Design review of a minibinder against NinB

The target is the NinB protein from Rhodanobacteraceae, and the sequence used may be one domain of it. The site centres on a helical surface of leucine, alanine and tryptophan side chains, bordered by polar and charged residues and by loops from both ends of the chain.

Target sequence: MTQTFTLNAGGVERADVMASAVRFIAGLPGSKSWKVEIKESRKGRTLDQNAALWAVAYPPLREATGHSVEDLHEYFCGEYFGWTEYEVMGNPRSRPIRTTTTGEDGKRDLIDARTFSDFYATVQRIAAGMGVIIPDPDPFHGDAGRWAA

The starting binder has 93 residues: MTEEARKLFEMLEIGEAWYRNVMREYEIDPKDHDEMVEVIETFAKYFSGPFGIQVRIDGDEIVVKIPEDDEEVAERLREAYGMMPGFRVRVIQ

Modelled complex:
Amino acid sequence: MTQTFTLNAGGVERADVMASAVRFIAGLPGSKSWKVEIKESRKGRTLDQNAALWAVAYPPLREATGHSVEDLHEYFCGEYFGWTEYEVMGNPRSRPIRTTTTGEDGKRDLIDARTFSDFYATVQRIAAGMGVIIPDPDPFHGDAGRWAA
Amino acid sequence: MTEEARKLFEMLEIGEAWYRNVMREYEIDPKDHDEMVEVIETFAKYFSGPFGIQVRIDGDEIVVKIPEDDEEVAERLREAYGMMPGFRVRVIQ
């Protein structure tokens, strides 16, 4: 059995997660040998933030506007990072300069956790201007779906 | 189908799109058990957990507990969590 506890940098729930990890270790059967592994989490924070964007921010906007989540994501990337203009058969077109995961050159380039937080806040602000209230990503949402052990 | 189940299924569809994107863009190695556990736990937290569905990972088995006996929900969850390479899925009540 493997149990993971992620101590997100700057996360408001970090102390609660630490306490949960300590309780879990203290409860392990003394009749067995256990390994405790500590690894730097390079993907955990932004992975969580990315999931919140798709699960918390975009669905109320999809409901209110009828746009797909993919179209909403493109729109907000353009509003946040800026738009680039180009021409197809003489017709002006626009696309975002970059996305949260793809850089200006079209190659993979993930934005960092601070930028993700600011992106989420920007989506909230624009949605509020349309009368759509998007909650903060719940820092105590972390127990949702977790098995009580 | 109940309205709660319909909302869950819509969220699972969004979660599946999220999952496909993350596997590509975060360069998740599907053979790396620890990385896959992070993805599965994040998926559970955001796309099924708000509906009272509890998930535990036990070695290579994803154990999914539903709050009520509902075979349609159970089958949809087997389908969703069945995307996770290297894991078996067991749905219980």
């Amino acid at each position: 059995m493997t149990q993971t506890f992620t101590l997100n940098a700057g996360g408001v729930e970090r102390a609660d997660v630490m306490a949960s990890a300590v309780r879990f270790i203290a409860g392990l059967p003394g009749s067995k040998s256990w390994k405790v592994e500590i690894k730097e989490s390079r993907k955990g924070r932004t992975l969580d933030q990315n999931a919140a964007l798709w699960a918390v921010a975009y669905p109320p906007l999809r409901e209110a506007t009828g746009h797909s989540v993919e179209d909403l994501h493109e729109y907000f990337c353009g509003e946040y990072f800026g738009w680039t203009e180009y021409e197809v058969m003489g017709n002006p077109r626009s696309r975002p300069i970059r996305t949260t995961t793809t850089g200006e050159d079209g190659k993979r380039d993930l934005i960092d956790a601070r930028t993700f937080s600011d992106f989420y806040a920007t989506v909230q602000r624009i949605a509020a201007g349309m009368g759509v209230i998007i909650p903060d990503p719940d820092p105590f949402h972390g127990d949702a779906g977790r098995w009580a052990a | 189908m109940t309205e709660e189940a319909r909302k869950l299924f819509e969220m699972l569809e969004i979660g599946e799109a999220w999952y496909r994107n993350v596997m590509r863009e975060y360069e998740i190695d599907p053979k790396d058990h620890d990385e896959m556990v992070e993805v599965i736990e994040t998926f559970a937290k955001y796309f099924s957990g708000p509906f009272g569905i509890q998930v535990r990972i036990d070695g290579d088995e994803i154990v999914v507990k539903i709050p009520e006996d509902d075979e349609e929900v159970a089958e949809r969850l087997r389908e969703a969590y069945g995307m996770m390479p290297g894991f078996r899925v067991r749905v219980i009540q």

Structures and binding outcomes alike are computed predictions, not measurements. At the start, the binder's first two helices lie against target Leu47, Ala51, Trp54 and Ala55, while its strands meet the target's tail around Trp147. Every replacement is in the binder, and each step is made on the running best and compared with it.

With p.Glu27Asp in place, predicted binding rises. In the loop after the binder's first helix, glutamate forms a salt bridge with target Arg108; the shorter aspartate still touches that arginine but loses the bridge. The benefit may lie elsewhere: binder Glu38 gains a hydrogen bond to target Ser41, and binder Asp34 no longer sits near the like charge of target Glu37. The replacement is carried forward.

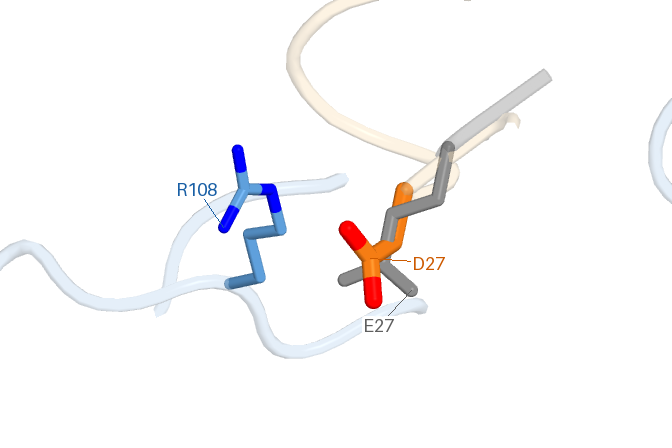
Close-up of p.Glu27Asp beside target Arg108, with the old side chain gray, the new one orange and target residues blue. Only one of the repeated predictions is pictured each time, with dashes for its possible hydrogen bonds; the text counts only contacts that most of the models share.

As far as binding the target goes, p.Ile53Val is predicted to be neutral. This binder loop residue only grazes target Gly145 with either side chain, so the lost methyl group probably contributes little to the interface. Isoleucine stays.

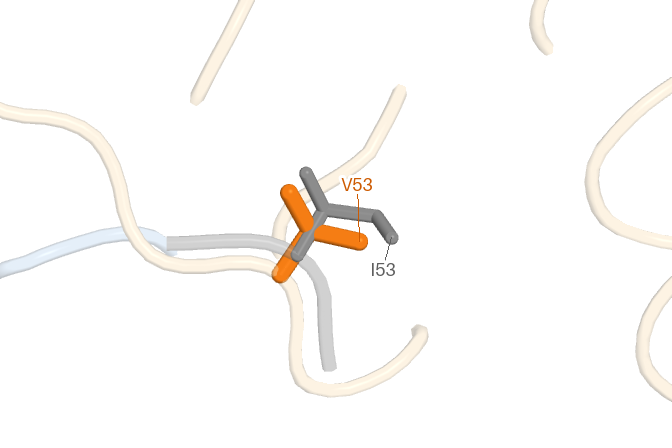
Close-up of p.Ile53Val, with no target residue near enough to draw.

Should the binder carry p.Glu25Gln, its affinity is expected to hold steady. Glutamate in the first helix rests against target Thr101 and hydrogen bonds to target Thr102. Glutamine keeps only the first contact, suggesting that neither the charge nor that bond matters much here. The running best is unchanged.

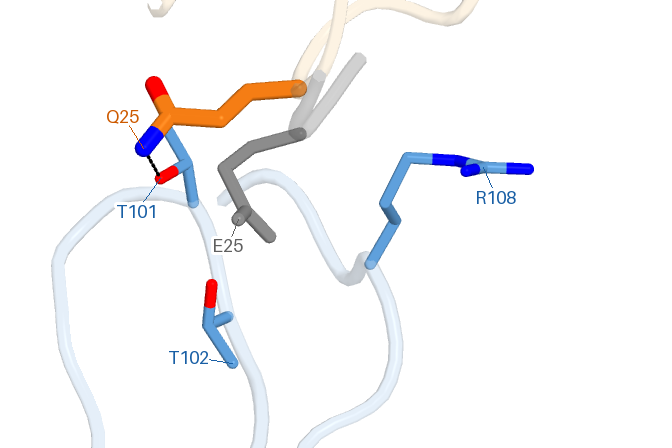
Close-up of p.Glu25Gln with target Thr101, Thr102 and Arg108.

With p.Gln54Glu and p.Ile57Val installed, the design is predicted to be an inferior binder. Both positions are in the first strand, and both lose steady contact: Gln54 had lain against target Arg146 and Trp147, and Ile57 had shared a backbone hydrogen bond with target Thr2. The strand may be loosening from the target's two ends, but neither replacement can be blamed alone. Both are dropped.

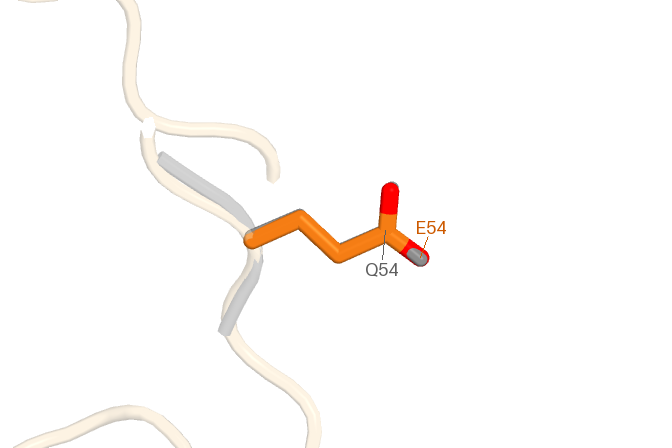
Close-up of p.Gln54Glu, with the old binder laid onto the new pose and no target residue near enough to draw.

Checked in silico, p.Arg56Lys looks like a wash. Arginine in the first strand touches target Met1 and Trp147, whereas lysine touches only the tryptophan. A long, positive side chain beside that ring may be sufficient in either form. Arginine stays.

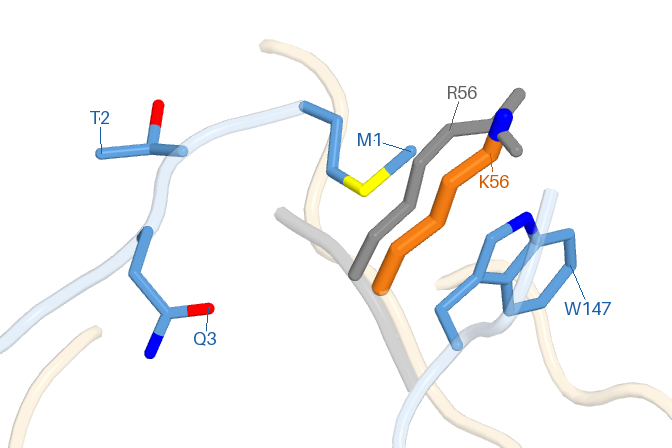
Close-up of p.Arg56Lys with target Met1, Thr2, Gln3 and Trp147.

Evaluated with p.Ile14Ser and p.Asp58Met, the design is predicted to bind about as strongly as the running best. In the first helix, serine trades isoleucine's packing against target Trp54 for a hydrogen bond to its backbone, and still touches target Val69. In the first strand, methionine loses aspartate's hydrogen bond to the backbone of target Met1. The effects could be small or could cancel; neither replacement is kept.

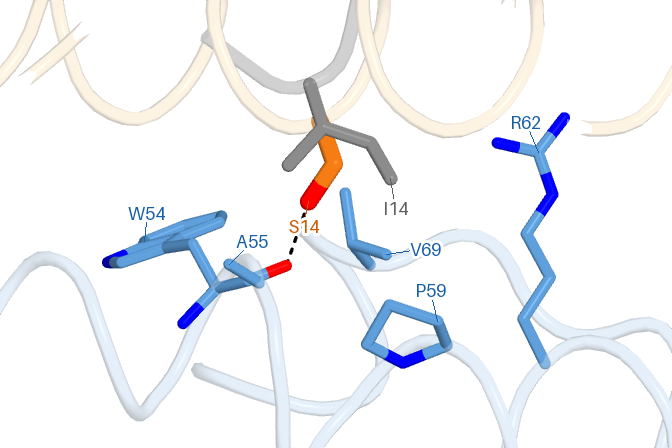
Close-up of p.Ile14Ser with target Trp54, Ala55, Pro59, Arg62 and Val69.

With p.Tyr46Phe in place, modelled binding falls. Tyrosine in the binder's second helix lies against target Asp48, Ala51, Ala52, Ala55 and Phe140, and hydrogen bonds to the aspartate. Phenylalanine keeps most of that packing but loses the bond and the contact with target Phe140. The hydroxyl therefore seems useful, giving a polar partner to the carboxylate beside an otherwise nonpolar patch. Tyrosine stays.

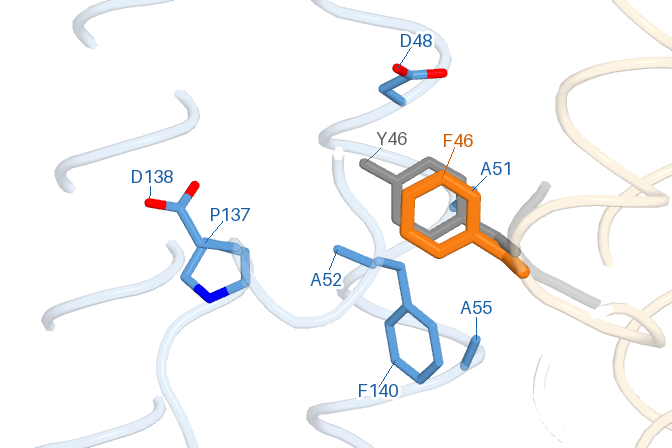
Close-up of p.Tyr46Phe with target Asp48, Ala51, Ala52, Ala55 and Phe140.

For binding to the target, p.Tyr46Leu is predicted to be detrimental. Of the tyrosine's partners, leucine reaches only target Ala51, and it cannot hydrogen bond to target Asp48. Alanines offer a shallow surface, which a short, branched side chain probably covers less well than a broad ring. The replacement is dropped.

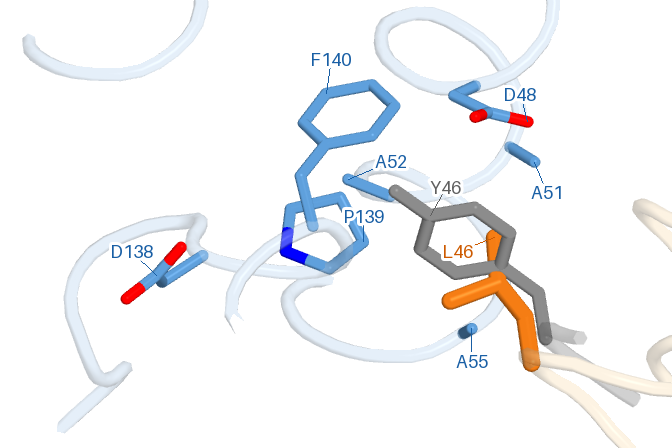
Close-up of p.Tyr46Leu with target Asp48, Ala51, Ala52, Ala55 and Phe140.

Should the binder carry p.Phe47Glu and p.Pro50Ile, its predicted affinity falls sharply. In the running best, Phe47 of the second helix covers target Ala51, Trp54 and Ala55, and Pro50 in the following loop touches target Phe140. The variant cannot be placed reliably on the target, so its contacts are unknown. Burying a carboxylate against nonpolar residues is a plausible cause, though losing the rigid proline could also matter. Neither replacement is kept.

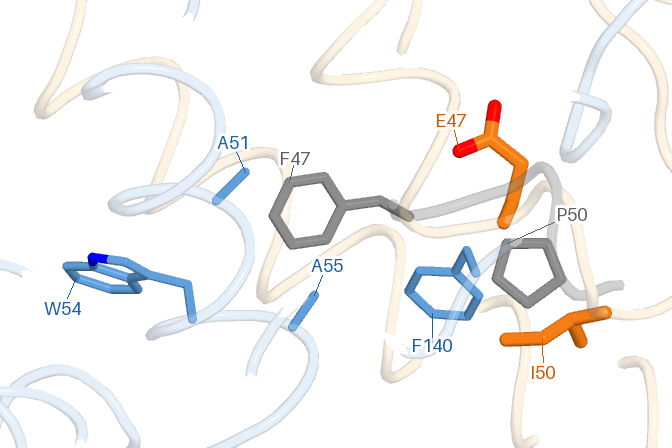
Close-up of p.Phe47Glu and p.Pro50Ile, with the variant laid onto the earlier design's pose beside target Ala51, Trp54, Ala55 and Phe140.

With p.Tyr46Met installed, the design is expected to be a far inferior binder. Methionine touches target Ala51 and Ala55 but gives up target Asp48, Ala52 and Phe140. Like phenylalanine and leucine, it lacks tyrosine's hydrogen bond, which supports a preference for a ring bearing a hydroxyl. The contacts do not explain why it fares worse than leucine. Tyrosine again stays.

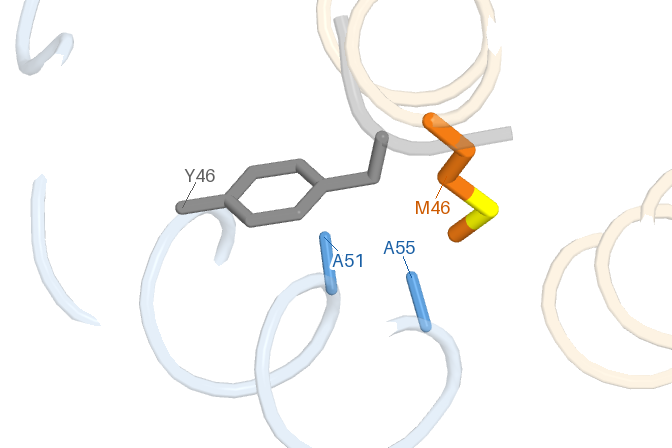
Close-up of p.Tyr46Met, with the old binder laid onto the new pose beside target Ala51 and Ala55.

Checked computationally, p.Glu41Asp appears to make little difference. Glutamate in the second helix touches and hydrogen bonds to target Thr4, which the shorter aspartate scarcely reaches. That bond seems dispensable, perhaps because water can take its place. The running best stands.

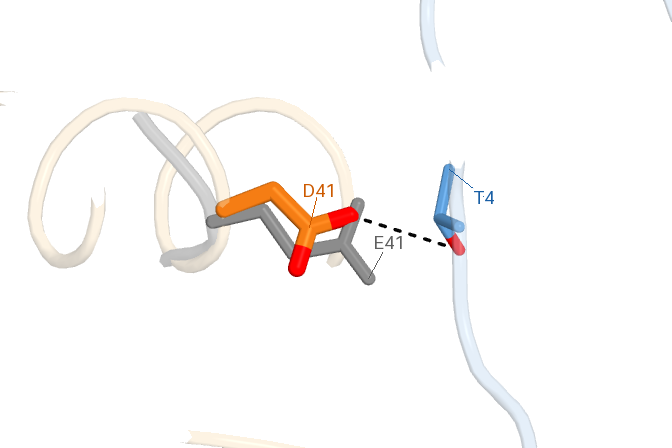
Close-up of p.Glu41Asp with target Thr4.

Evaluated with p.Asn21Arg and p.Val39Phe, the design is predicted to bind more strongly than the running best. Asparagine in the first helix only skims target Asn50 and Thr101, whereas arginine lies against target Trp54. In the second helix, phenylalanine settles against target Leu47, which valine hardly reached. Binder Glu25 also gains a hydrogen bond to target Thr101, although some packing is lost, including that of binder Val22 on target Leu47. Both larger side chains plausibly fill unused space, but their shares cannot be separated. Both are carried forward.

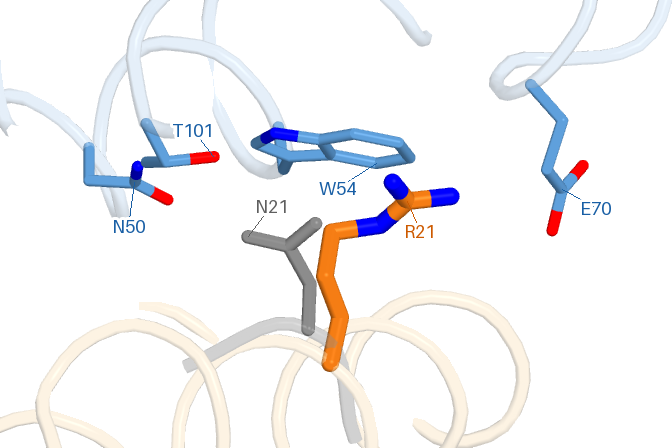
Close-up of p.Asn21Arg with target Asn50, Trp54, Glu70 and Thr101.

With p.Thr42Ile in place, computed binding stays level. Threonine in the second helix already touches target Leu47, and isoleucine adds target Asp48. A nonpolar group probably gains little from meeting a charged residue. Threonine stays.

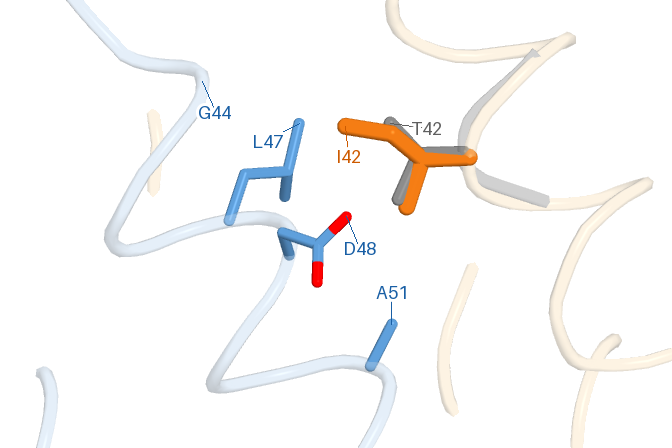
Close-up of p.Thr42Ile with target Gly44, Leu47, Asp48 and Ala51.

As far as predicted binding goes, p.Gln54Arg is neutral. Arginine preserves this strand position's contact with target Trp147 and also reaches target Ala144, hydrogen bonding to its backbone. The cost of ordering a long side chain against a loop may offset the added bond. Glutamine stays.

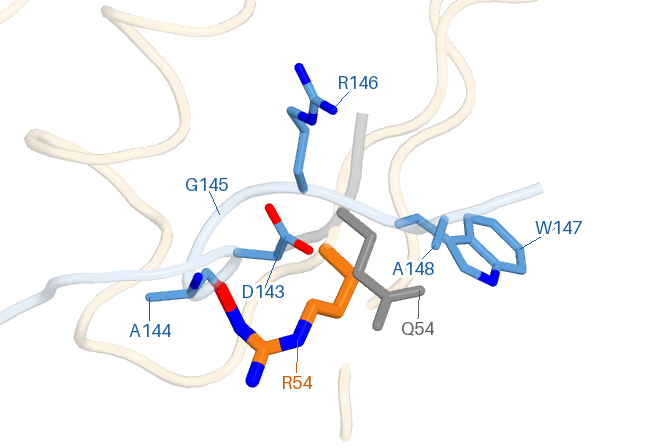
Close-up of p.Gln54Arg with target Ala144, Gly145, Arg146 and Trp147.

Should the binder carry p.Arg21Tyr and p.Gln54Arg, its affinity is expected to fall. Tyrosine keeps the contact with target Trp54 and adds hydrogen bonds to target His73 and Thr101. However, the binder shifts: its Arg54 has no steady partner, and its Arg56, Val63 and Lys65 all leave target Trp147. Since p.Gln54Arg alone is neutral, the tyrosine or the combination is the likely cause, with local gains apparently costing the strands their hold. Both replacements are dropped.

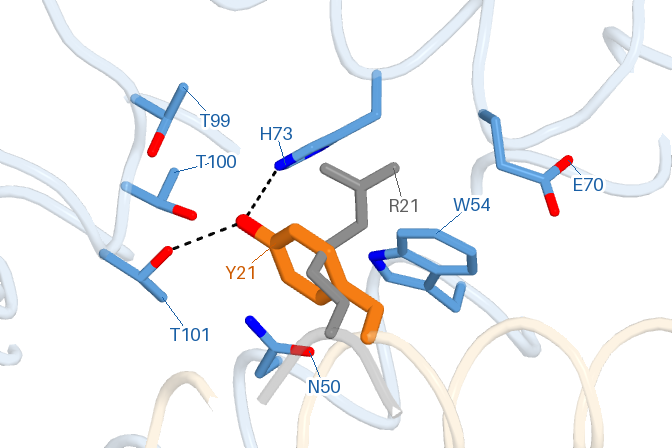
Close-up of p.Arg21Tyr with target Asn50, Trp54, Glu70, His73 and Thr101.

With p.Glu41Arg installed, the design is modelled as an equivalent binder. Glutamate touches target Thr4, while arginine finds no lasting partner. Together with the earlier aspartate, this suggests that neither length nor charge matters much at this helix position. Glutamate stays.

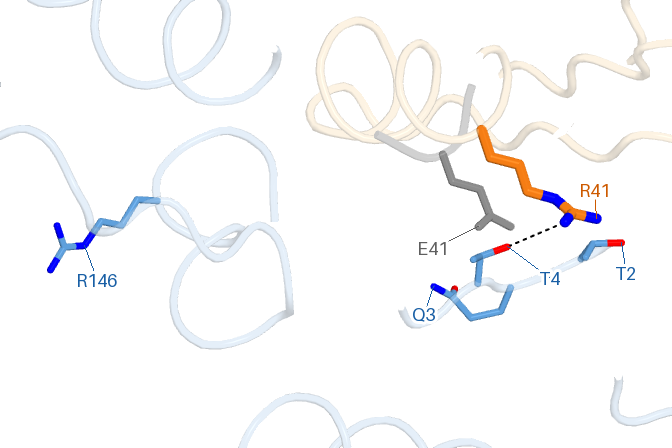
Close-up of p.Glu41Arg with target Thr2, Gln3, Thr4 and Arg146.

Checked in silico, p.Asp34Asn looks like an even trade. Aspartate in the second helix forms a salt bridge with target Lys39; asparagine instead hydrogen bonds to target Thr4. One polar contact may simply substitute for the other. The replacement is not kept.

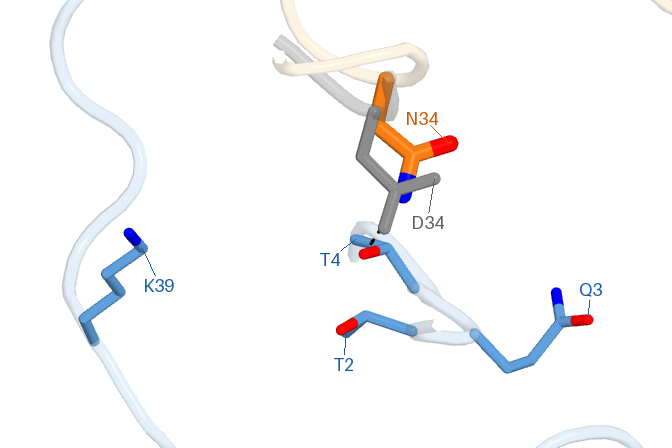
Close-up of p.Asp34Asn with target Thr2, Gln3, Thr4 and Lys39.

The best design overall carries p.Asn21Arg, p.Glu27Asp and p.Val39Phe. It is predicted to bind far better than the starting design, and its interface is modelled with confidence.

Final sequence: MTEEARKLFEMLEIGEAWYRRVMREYDIDPKDHDEMVEFIETFAKYFSGPFGIQVRIDGDEIVVKIPEDDEEVAERLREAYGMMPGFRVRVIQ

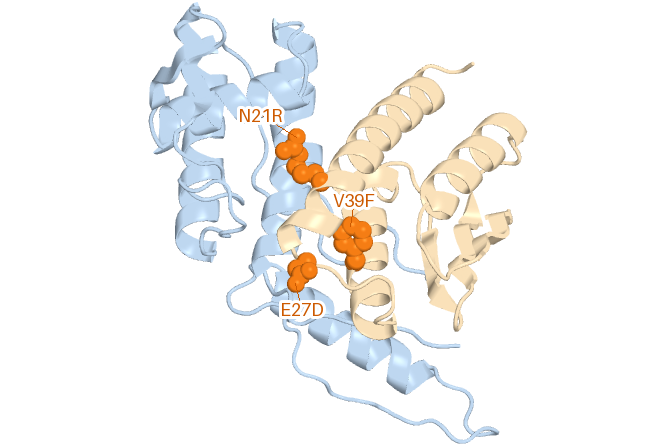
The whole final complex, with the target pale blue, the binder pale orange and the side chains from p.Asn21Arg, p.Glu27Asp and p.Val39Phe as orange spheres.

The predictions favor a binder that covers the target's helical surface with large side chains. The clearest preference is for binder Tyr46, whose ring spans target Ala51, Ala52 and Ala55 while it hydrogen bonds to target Asp48. Binder Trp18 and Phe47 provide further aromatic cover over target Ala51 and Trp54, and binder Tyr26 meets target Thr46 and Leu47, though none of these three is tested alone. Binder Arg21 and Phe39 are favored as a pair, reaching target Trp54 and Leu47 respectively, and aspartate is preferred to glutamate at binder position 27, beside target Arg108.

The predictions also favor keeping the binder's strands against target Trp147. They disfavor phenylalanine, leucine and especially methionine at binder position 46, along with the binder pairs Glu47 with Ile50, Glu54 with Val57, and Tyr21 with Arg54. Binder positions 25, 34, 41, 42, 53 and 56 tolerate the replacements tried without gaining from them. On this target, an extra polar contact at the rim appears to count for less than covering the central patch while keeping the strands in place.